Designing an antibody Fv against bacterial ferredoxin

Target, a bacterial ferredoxin: MQEQLVKISEKMFECQRVCNECFDACLKEDNVQMMAECIRLDRECADICAFASTAITRESALSTDLISLCATICQACGKECEKHEHDHCQRCAKVCLECAELCRNYA

Starting Fv, numbered sequentially along each chain: VH: QVQLVQSGAEVKKPGASVKVSCKAFGYTFEKHNIHWVRQAPGQGLEWVGWISGIRGGANYAQKFQGRVTMTRDTSISTAYMELSRLRSDDTAVYYCARVYITSSLKRFLDYWGQGTMVTVSS VL: DIQMTQSPSSVSASVGDRVTIACRASQSISSHLNWYQQRPGKAPQLLIYAASKLQSGVPSRFSGSGSGTDFTLTINSLQPEDFATYYCQQSYDPALTFGGGTKLEIK

The predicted pose of the binder on its target:
Amino acid sequence: MQEQLVKISEKMFECQRVCNECFDACLKEDNVQMMAECIRLDRECADICAFASTAITRESALSTDLISLCATICQACGKECEKHEHDHCQRCAKVCLECAELCRNYA
Amino acid sequence: QVQLVQSGAEVKKPGASVKVSCKAFGYTFEKHNIHWVRQAPGQGLEWVGWISGIRGGANYAQKFQGRVTMTRDTSISTAYMELSRLRSDDTAVYYCARVYITSSLKRFLDYWGQGTMVTVSS
Amino acid sequence: DIQMTQSPSSVSASVGDRVTIACRASQSISSHLNWYQQRPGKAPQLLIYAASKLQSGVPSRFSGSGSGTDFTLTINSLQPEDFATYYCQQSYDPALTFGGGTKLEIK
């Protein structure tokens, strides 16, 4: 598997982990109403990144489309989580925005 | 002792830019984010935005989006706020403040700089 | 954004008096409310965080109460150094907002 695709797949796996961690942590906050969009995007980003990571590893014919989709959802999730000062949000935002950048640079 | 020391007063013309510095002492700079709050003469406090100490990402109040840039230099424990395309209603004292976040995720501005007066006049 | 409404806008009182300042949020903010004191020509200083917790070094004559939308700062037995402007501030929303302030003047 191409080295660039290996790096993308590994970043996607990291992204699904931090998005799931952020999802769970946000649900435990006493300001959960303010976290609602972060929670929604974390769920969606985690699911898409998990699927894309394994599909790319199998050299799926859908790999280019999945990378493009991950760029979009990781950007949206990262921008939303970036708004929140809490450590779990900032950690998630960093990884998602890095993933979005790697995906965008894939050509 | 925690201390935030800001750069001196500035007088600017409309359309110019200003960059205010905030140097931190007495704590590990990266471990706390820096918020910026302004106060027009005789008026209340208005939040401008914040910058991450460790990551360097910034978040701005919507009113300032597109005109404000916040940066920091961890090697000299200093945060910066730059405001561009200045208008007369940007005349204010600009404060930097450190945020503390408790284990229960309560946030508050526990130490403030002395303030920097920025005057915008034609 | 969450609006914070303080009342009264000013109050005259004598040394030794008890003063109560009210702060109302436009929506529930749980206990994510802070109080600051600003003496003339000085930067604000934190008094109370999390609605009711005294910052280190703040005299016990200051107390805070409330949750949800309605909050109160109480100053027992006013001292000369307490004549200042007081601000409430919510930290429930990533975008911080302050009340309009309450100026406490000597009668």

Every structure and binding verdict here is a prediction drawn from a modeled interface, not a measurement.

1. Would heavy-chain V99K/light-chain Y92M be predicted to mature affinity? No, it is expected to erode affinity severely. In the starting design, which serves as the parent sequence, heavy-chain V99 rests against target E85, and light-chain Y92 lies against target N31 and M34. The candidate has no reliable bound structure, so neither swap can be singled out.

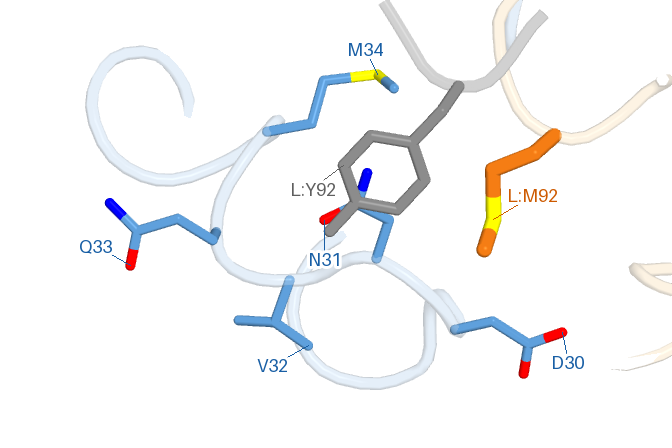
Light-chain Y92M, with the old side chain gray, the new one orange and target residues, including N31 and M34, blue. These views use one predicted model apiece and draw its polar contacts as dashes; some don't hold up in repeat predictions, and the text doesn't count them.

2. Can heavy-chain R55K/N59H/I101K be regarded as beneficial for modeled engagement of the target? No, it is predicted to be highly detrimental. Originally, R55 leans on target Q90 and K94, N59 hydrogen-bonds to the backbone of target E82, and I101 touches target E85. The replacements cannot be placed with confidence, leaving the cause open.

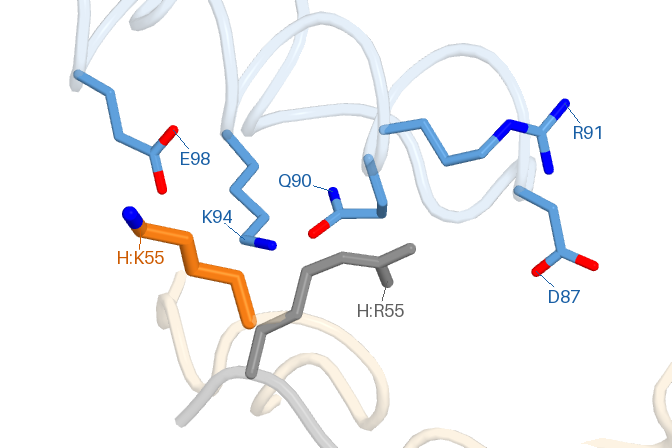
Heavy-chain R55K near target Q90 and K94.

3. Is predicted binding enhanced by the heavy-chain W50M variant? No, it is greatly diminished. W50 lays its broad ring against target E85 and Q90. No dependable complex emerges with methionine, whose slim, flexible side chain probably cannot supply the same flat supporting surface.

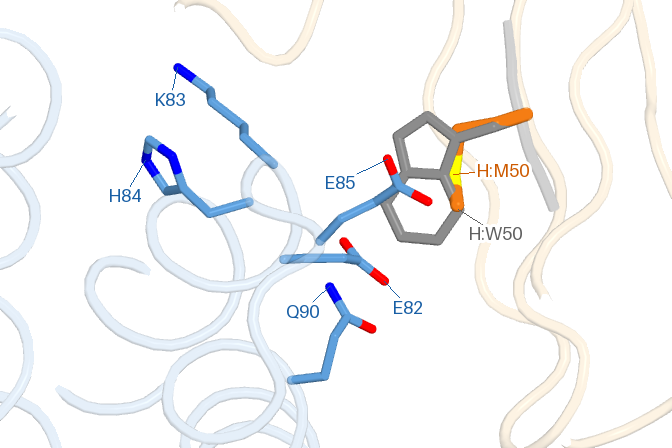
Heavy-chain W50M, overlaid on the parent's pose, near target E85 and Q90.

4. True or false: heavy-chain N33D/light-chain Q27W would boost predicted affinity for the target? False; computed affinity drops sharply. Heavy-chain N33 hydrogen-bonds to target E85, while light-chain Q27 only grazes target M34. An aspartate could repel that glutamate, but the swaps come together and the candidate's placement is uncertain.

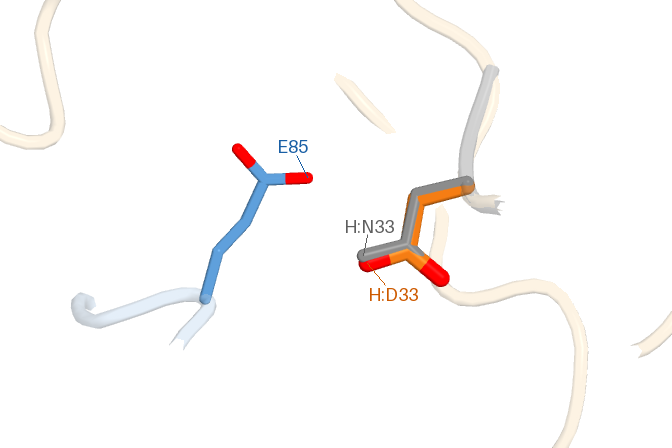
Heavy-chain N33D, overlaid on the parent's pose, beside target E85.

5. Would heavy-chain R55S/light-chain Y92N count as affinity-maturing in the model? No, it erodes predicted affinity. Heavy-chain S55 hydrogen-bonds to target Q90 but gives up arginine's packing there and on target K94. Light-chain N92 merely brushes target N31 and M34, and light-chain S30 loses its hydrogen bond to target D30. New packing by heavy-chain N33 and I54 apparently does not make up the difference.

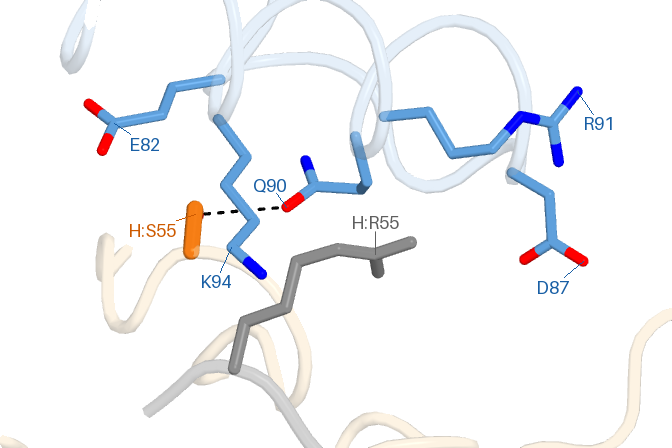
Heavy-chain R55S near target E82, Q90 and K94.

6. Can heavy-chain R107Y/light-chain Y92H/P94L be expected to benefit engagement? No, it is strongly detrimental in the prediction. Heavy-chain R107 forms a salt bridge with target E85 that neutral tyrosine cannot reproduce. That is a plausible cost, but the light-chain swaps also replace residues resting on target N31, M34, K83 and H84, and there is no trustworthy structure to separate the effects.

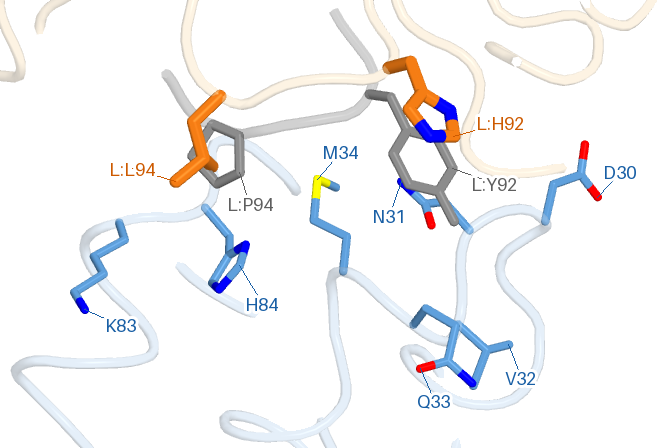
Light-chain Y92H/P94L near target N31, M34, K83 and H84.

7. Is modeled binding enhanced by heavy-chain N33D/L105Q/light-chain Y92K? No, it is much diminished. The candidate again puts an acid at the position facing target E85. It also removes the leucine lying against target E29 and H86 and the tyrosine beside target N31. Any of these could matter, as its binding geometry is unresolved.

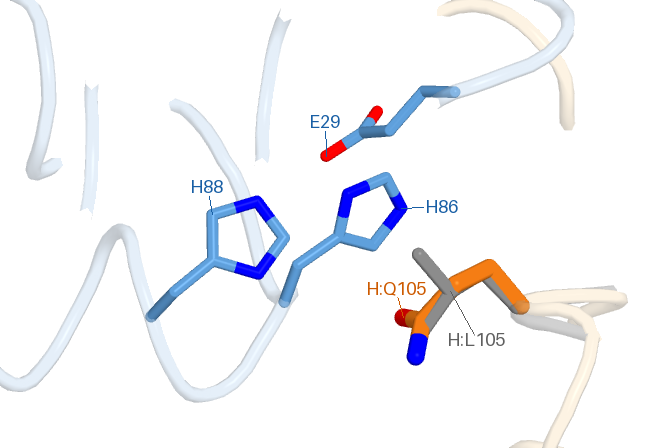
Heavy-chain L105Q, overlaid on the parent's pose, near target E29, H86 and H88.

8. True or false: heavy-chain N33R would raise the binder's computed affinity? False; predicted affinity falls steeply. A positive charge might seem a natural partner for target E85, but the compact N33 already hydrogen-bonds to it. Arginine may be too long for the space, though no reliable complex is available to confirm this.

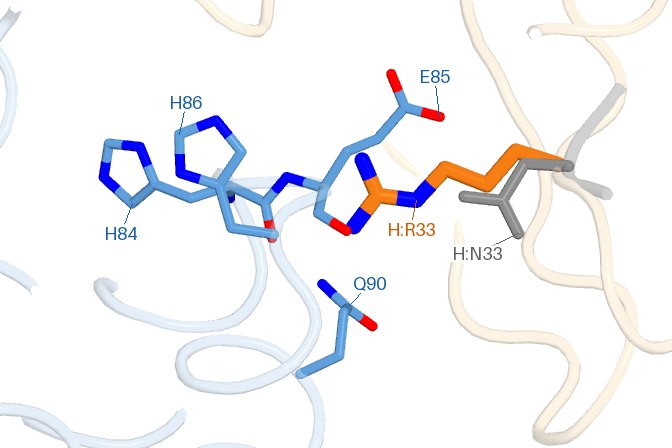
Heavy-chain N33R, overlaid on the parent's pose, near target H84, E85 and H86.

9. Would heavy-chain N33I/V99I/I101F be expected to mature affinity? No, it erodes modeled affinity by a wide margin. The original residues all meet target E85. Removing a hydrogen-bonding amide and adding nonpolar bulk could crowd that glutamate and leave its charge poorly satisfied, although the candidate yields no convincing arrangement to inspect.

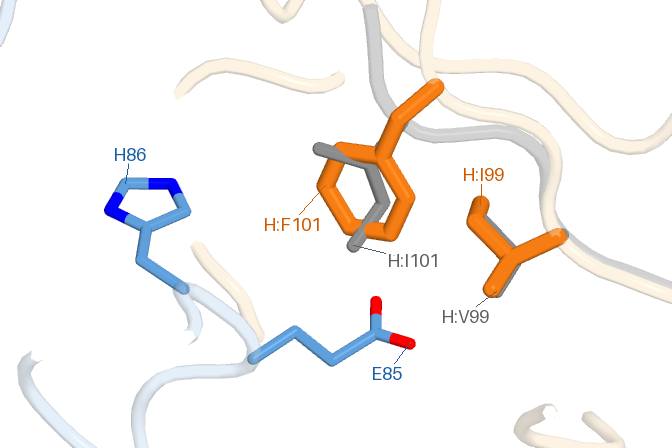
Heavy-chain V99I/I101F, overlaid on the parent's pose, near target E85 and H86.

10. Can light-chain Y92L be regarded as beneficial for predicted engagement? No, it is detrimental. Y92 covers target N31 and M34 while its backbone hydrogen-bonds to N31. Leucine leaves the bound position in doubt, suggesting that hydrophobic character alone does not substitute for the flat ring.

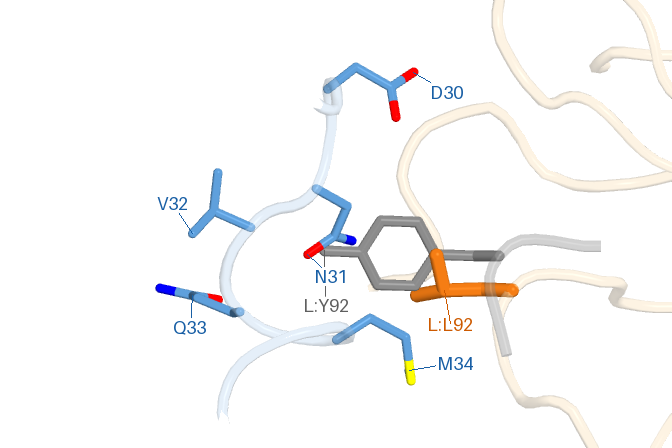
Light-chain Y92L near target D30, N31 and M34.

11. Is computed binding enhanced by the light-chain P94E variant? Yes, it is enhanced. Proline rests against target K83 and H84, whereas glutamate hydrogen-bonds to H84. Light-chain Y92 also gains packing on target D30 and a hydrogen bond to its backbone. These gains seem to outweigh the loss of Y92's contact with target M34 and of heavy-chain N59's bond to target E82. The candidate becomes the parent sequence.

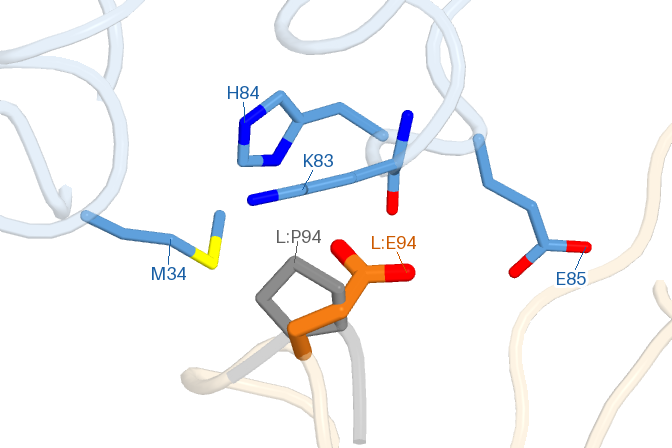
Light-chain P94E near target M34, K83 and H84.

12. True or false: heavy-chain R55T/V99R/light-chain H32S would boost modeled affinity? False; predicted affinity goes down. Heavy-chain R99 gains a salt bridge to target E85, and T55 hydrogen-bonds to target E82, with which R55 forms a salt bridge in the current parent sequence. However, light-chain S32 scarcely reaches target D30, which H32 holds through packing and a hydrogen bond. Heavy-chain L105 also leaves target E29 and H86, and heavy-chain R107 stops packing against E85. A new salt bridge need not repay losses elsewhere.

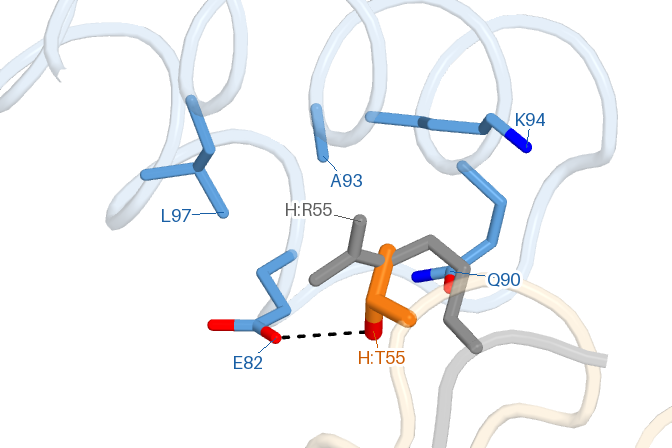
Heavy-chain R55T near target E82, A93 and K94.

13. Would heavy-chain W50N/I101K be considered affinity-maturing in the prediction? No, it erodes computed affinity heavily. N50 hydrogen-bonds to target E85 but lacks tryptophan's packing against target H84 and E85. K101 only skims the loop that isoleucine presses against, and heavy-chain L105 loses target E29 and H86. Polar groups seem a poor exchange for close fit at these positions.

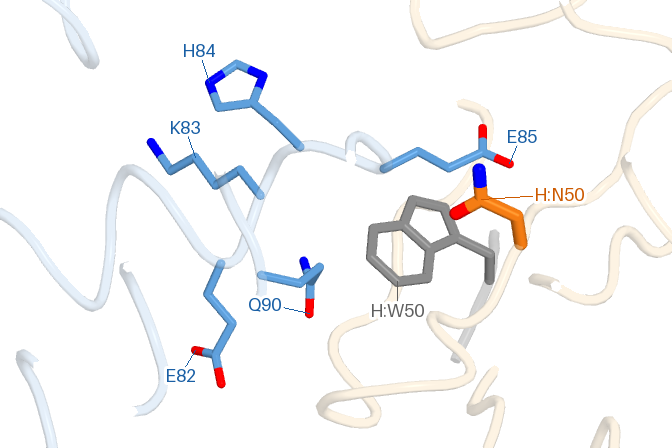
Heavy-chain W50N near target H84, E85 and Q90.

14. Can heavy-chain I54L/R55T be expected to benefit engagement of the target? Yes, it is predicted to be beneficial. I54 has no consistent target contact, while L54 settles against Q90 and K94 on a target helix. T55 trades arginine's salt bridge to target E82 for hydrogen bonds to E82 and Q90, still touching K94, and heavy-chain W50 adds contact with target K83. The pair appears to fit the helix better, and both swaps enter the parent sequence.

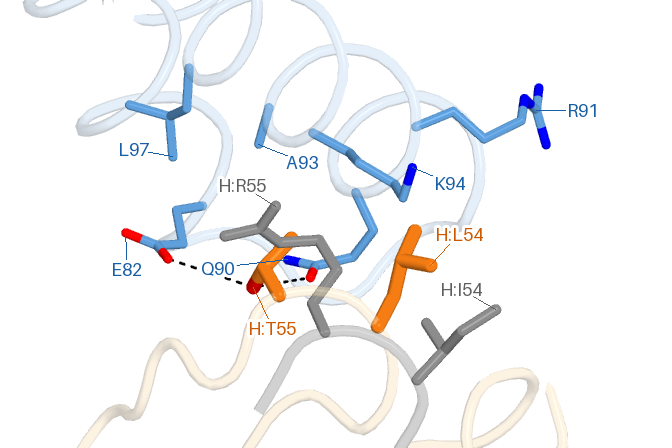
Heavy-chain I54L/R55T near target E82, Q90 and K94.

15. Is predicted binding enhanced by light-chain S30I/Y92F/D93G? Yes, it is enhanced. I30 replaces serine's hydrogen bond to target D30 with packing. F92 preserves tyrosine's contacts with target D30 and N31, so the hydroxyl looks dispensable. G93, like the aspartate before it, hardly meets the target. These modest differences do not clearly explain the gain, and all three swaps carry forward.

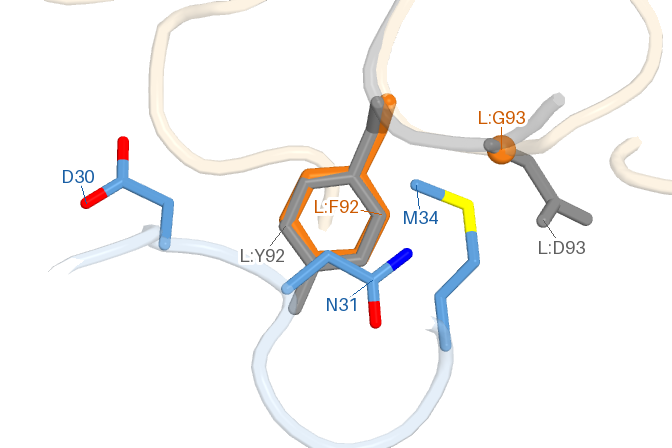
Light-chain Y92F/D93G near target D30, N31 and M34.

16. True or false: heavy-chain V99G/L105F/light-chain L96Y would raise predicted affinity? True, modeled affinity goes up. Heavy-chain F105 keeps leucine's contacts with target E29, H86 and H88 and extends to target K28. Light-chain Y96 hydrogen-bonds to target E85, where leucine makes no lasting contact. Heavy-chain G99 largely withdraws from E85, perhaps making room, and heavy-chain T55 lets go of target E82 while packing against Q90. The credit cannot be divided, and the whole set joins the parent sequence.

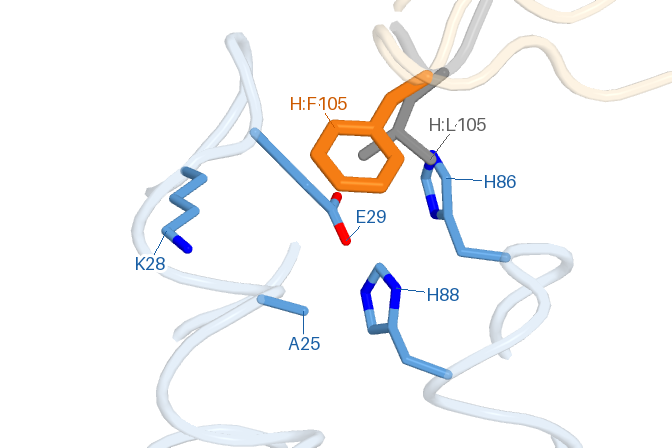
Heavy-chain L105F near target K28, E29, H86 and H88.

17. Would light-chain F92K be predicted to mature affinity? No, it erodes modeled affinity. Lysine retains the backbone hydrogen bond and packing with target N31 but loses the ring's contact with target D30. Although heavy-chain K106 gains a salt bridge to D30, aromatic packing appears to be worth more here, and F92 stays.

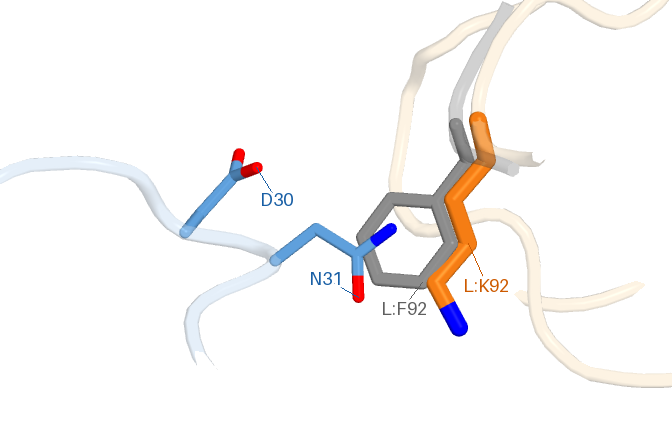
Light-chain F92K beside target D30 and N31.

18. Can light-chain Y96Q be regarded as beneficial for modeled engagement? No, it is predicted to be essentially inconsequential. Glutamine hydrogen-bonds to target E85 as tyrosine does, though heavy-chain W50 loses contact with target Q90. This position may need a hydrogen-bond donor more than a ring. The parent sequence keeps Y96.

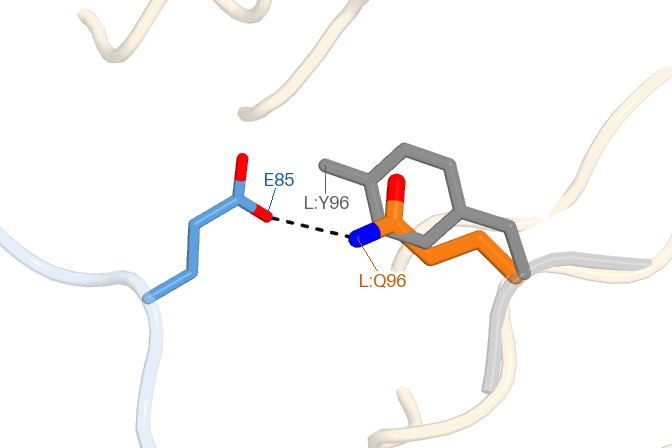
Light-chain Y96Q beside target E85.

The best design is candidate 16, which has a confidently modeled interface and is predicted to bind far better than the start. It carries heavy-chain I54L/R55T/V99G/L105F and light-chain S30I/Y92F/D93G/P94E/L96Y.

Its sequence: VH: QVQLVQSGAEVKKPGASVKVSCKAFGYTFEKHNIHWVRQAPGQGLEWVGWISGLTGGANYAQKFQGRVTMTRDTSISTAYMELSRLRSDDTAVYYCARGYITSSFKRFLDYWGQGTMVTVSS VL: DIQMTQSPSSVSASVGDRVTIACRASQSIISHLNWYQQRPGKAPQLLIYAASKLQSGVPSRFSGSGSGTDFTLTINSLQPEDFATYYCQQSFGEAYTFGGGTKLEIK

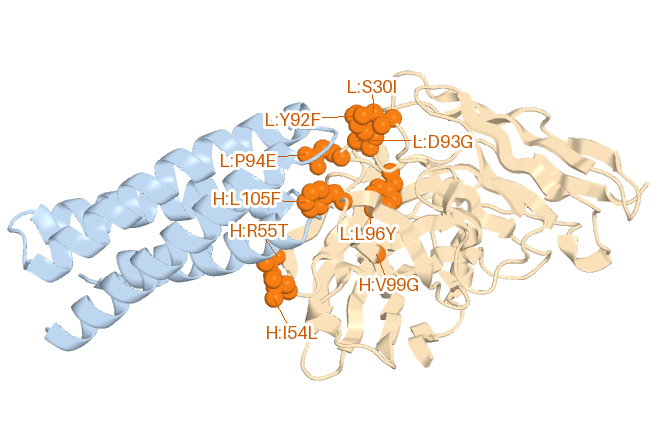
The final complex, with the target pale blue, the binder pale orange and side chains that differ from the start as orange spheres.

The predictions favor a binder that surrounds target E85 with well-fitted polar partners: hydrogen bonds from heavy-chain N33 and H35, a salt bridge from heavy-chain R107, and a donor such as tyrosine or glutamine at light-chain position 96. Heavy-chain W50 and I101 supply aromatic and aliphatic packing around it, while light-chain E94 hydrogen-bonds to neighboring target H84.

Around that center, they favor heavy-chain leucine 54 and threonine 55 against target Q90 and K94, and a large hydrophobic residue at heavy-chain 105 spanning target K28, E29, H86 and H88, although these preferences come from combined swaps. Target D30 and N31 are best served by a phenyl ring at light-chain 92, with light-chain H32 and I30 also holding D30.

The predictions argue against replacing the rings at heavy-chain 50 or light-chain 92 with nonaromatic side chains, and against arginine at heavy-chain 33. Candidates with aspartate or isoleucine at heavy-chain 33, a residue larger than valine at heavy-chain 99, or lysine at heavy-chain 101 also fare poorly, always alongside other swaps. Although target E85 and D30 are acidic, preserving close fit appears more useful than adding positive charge.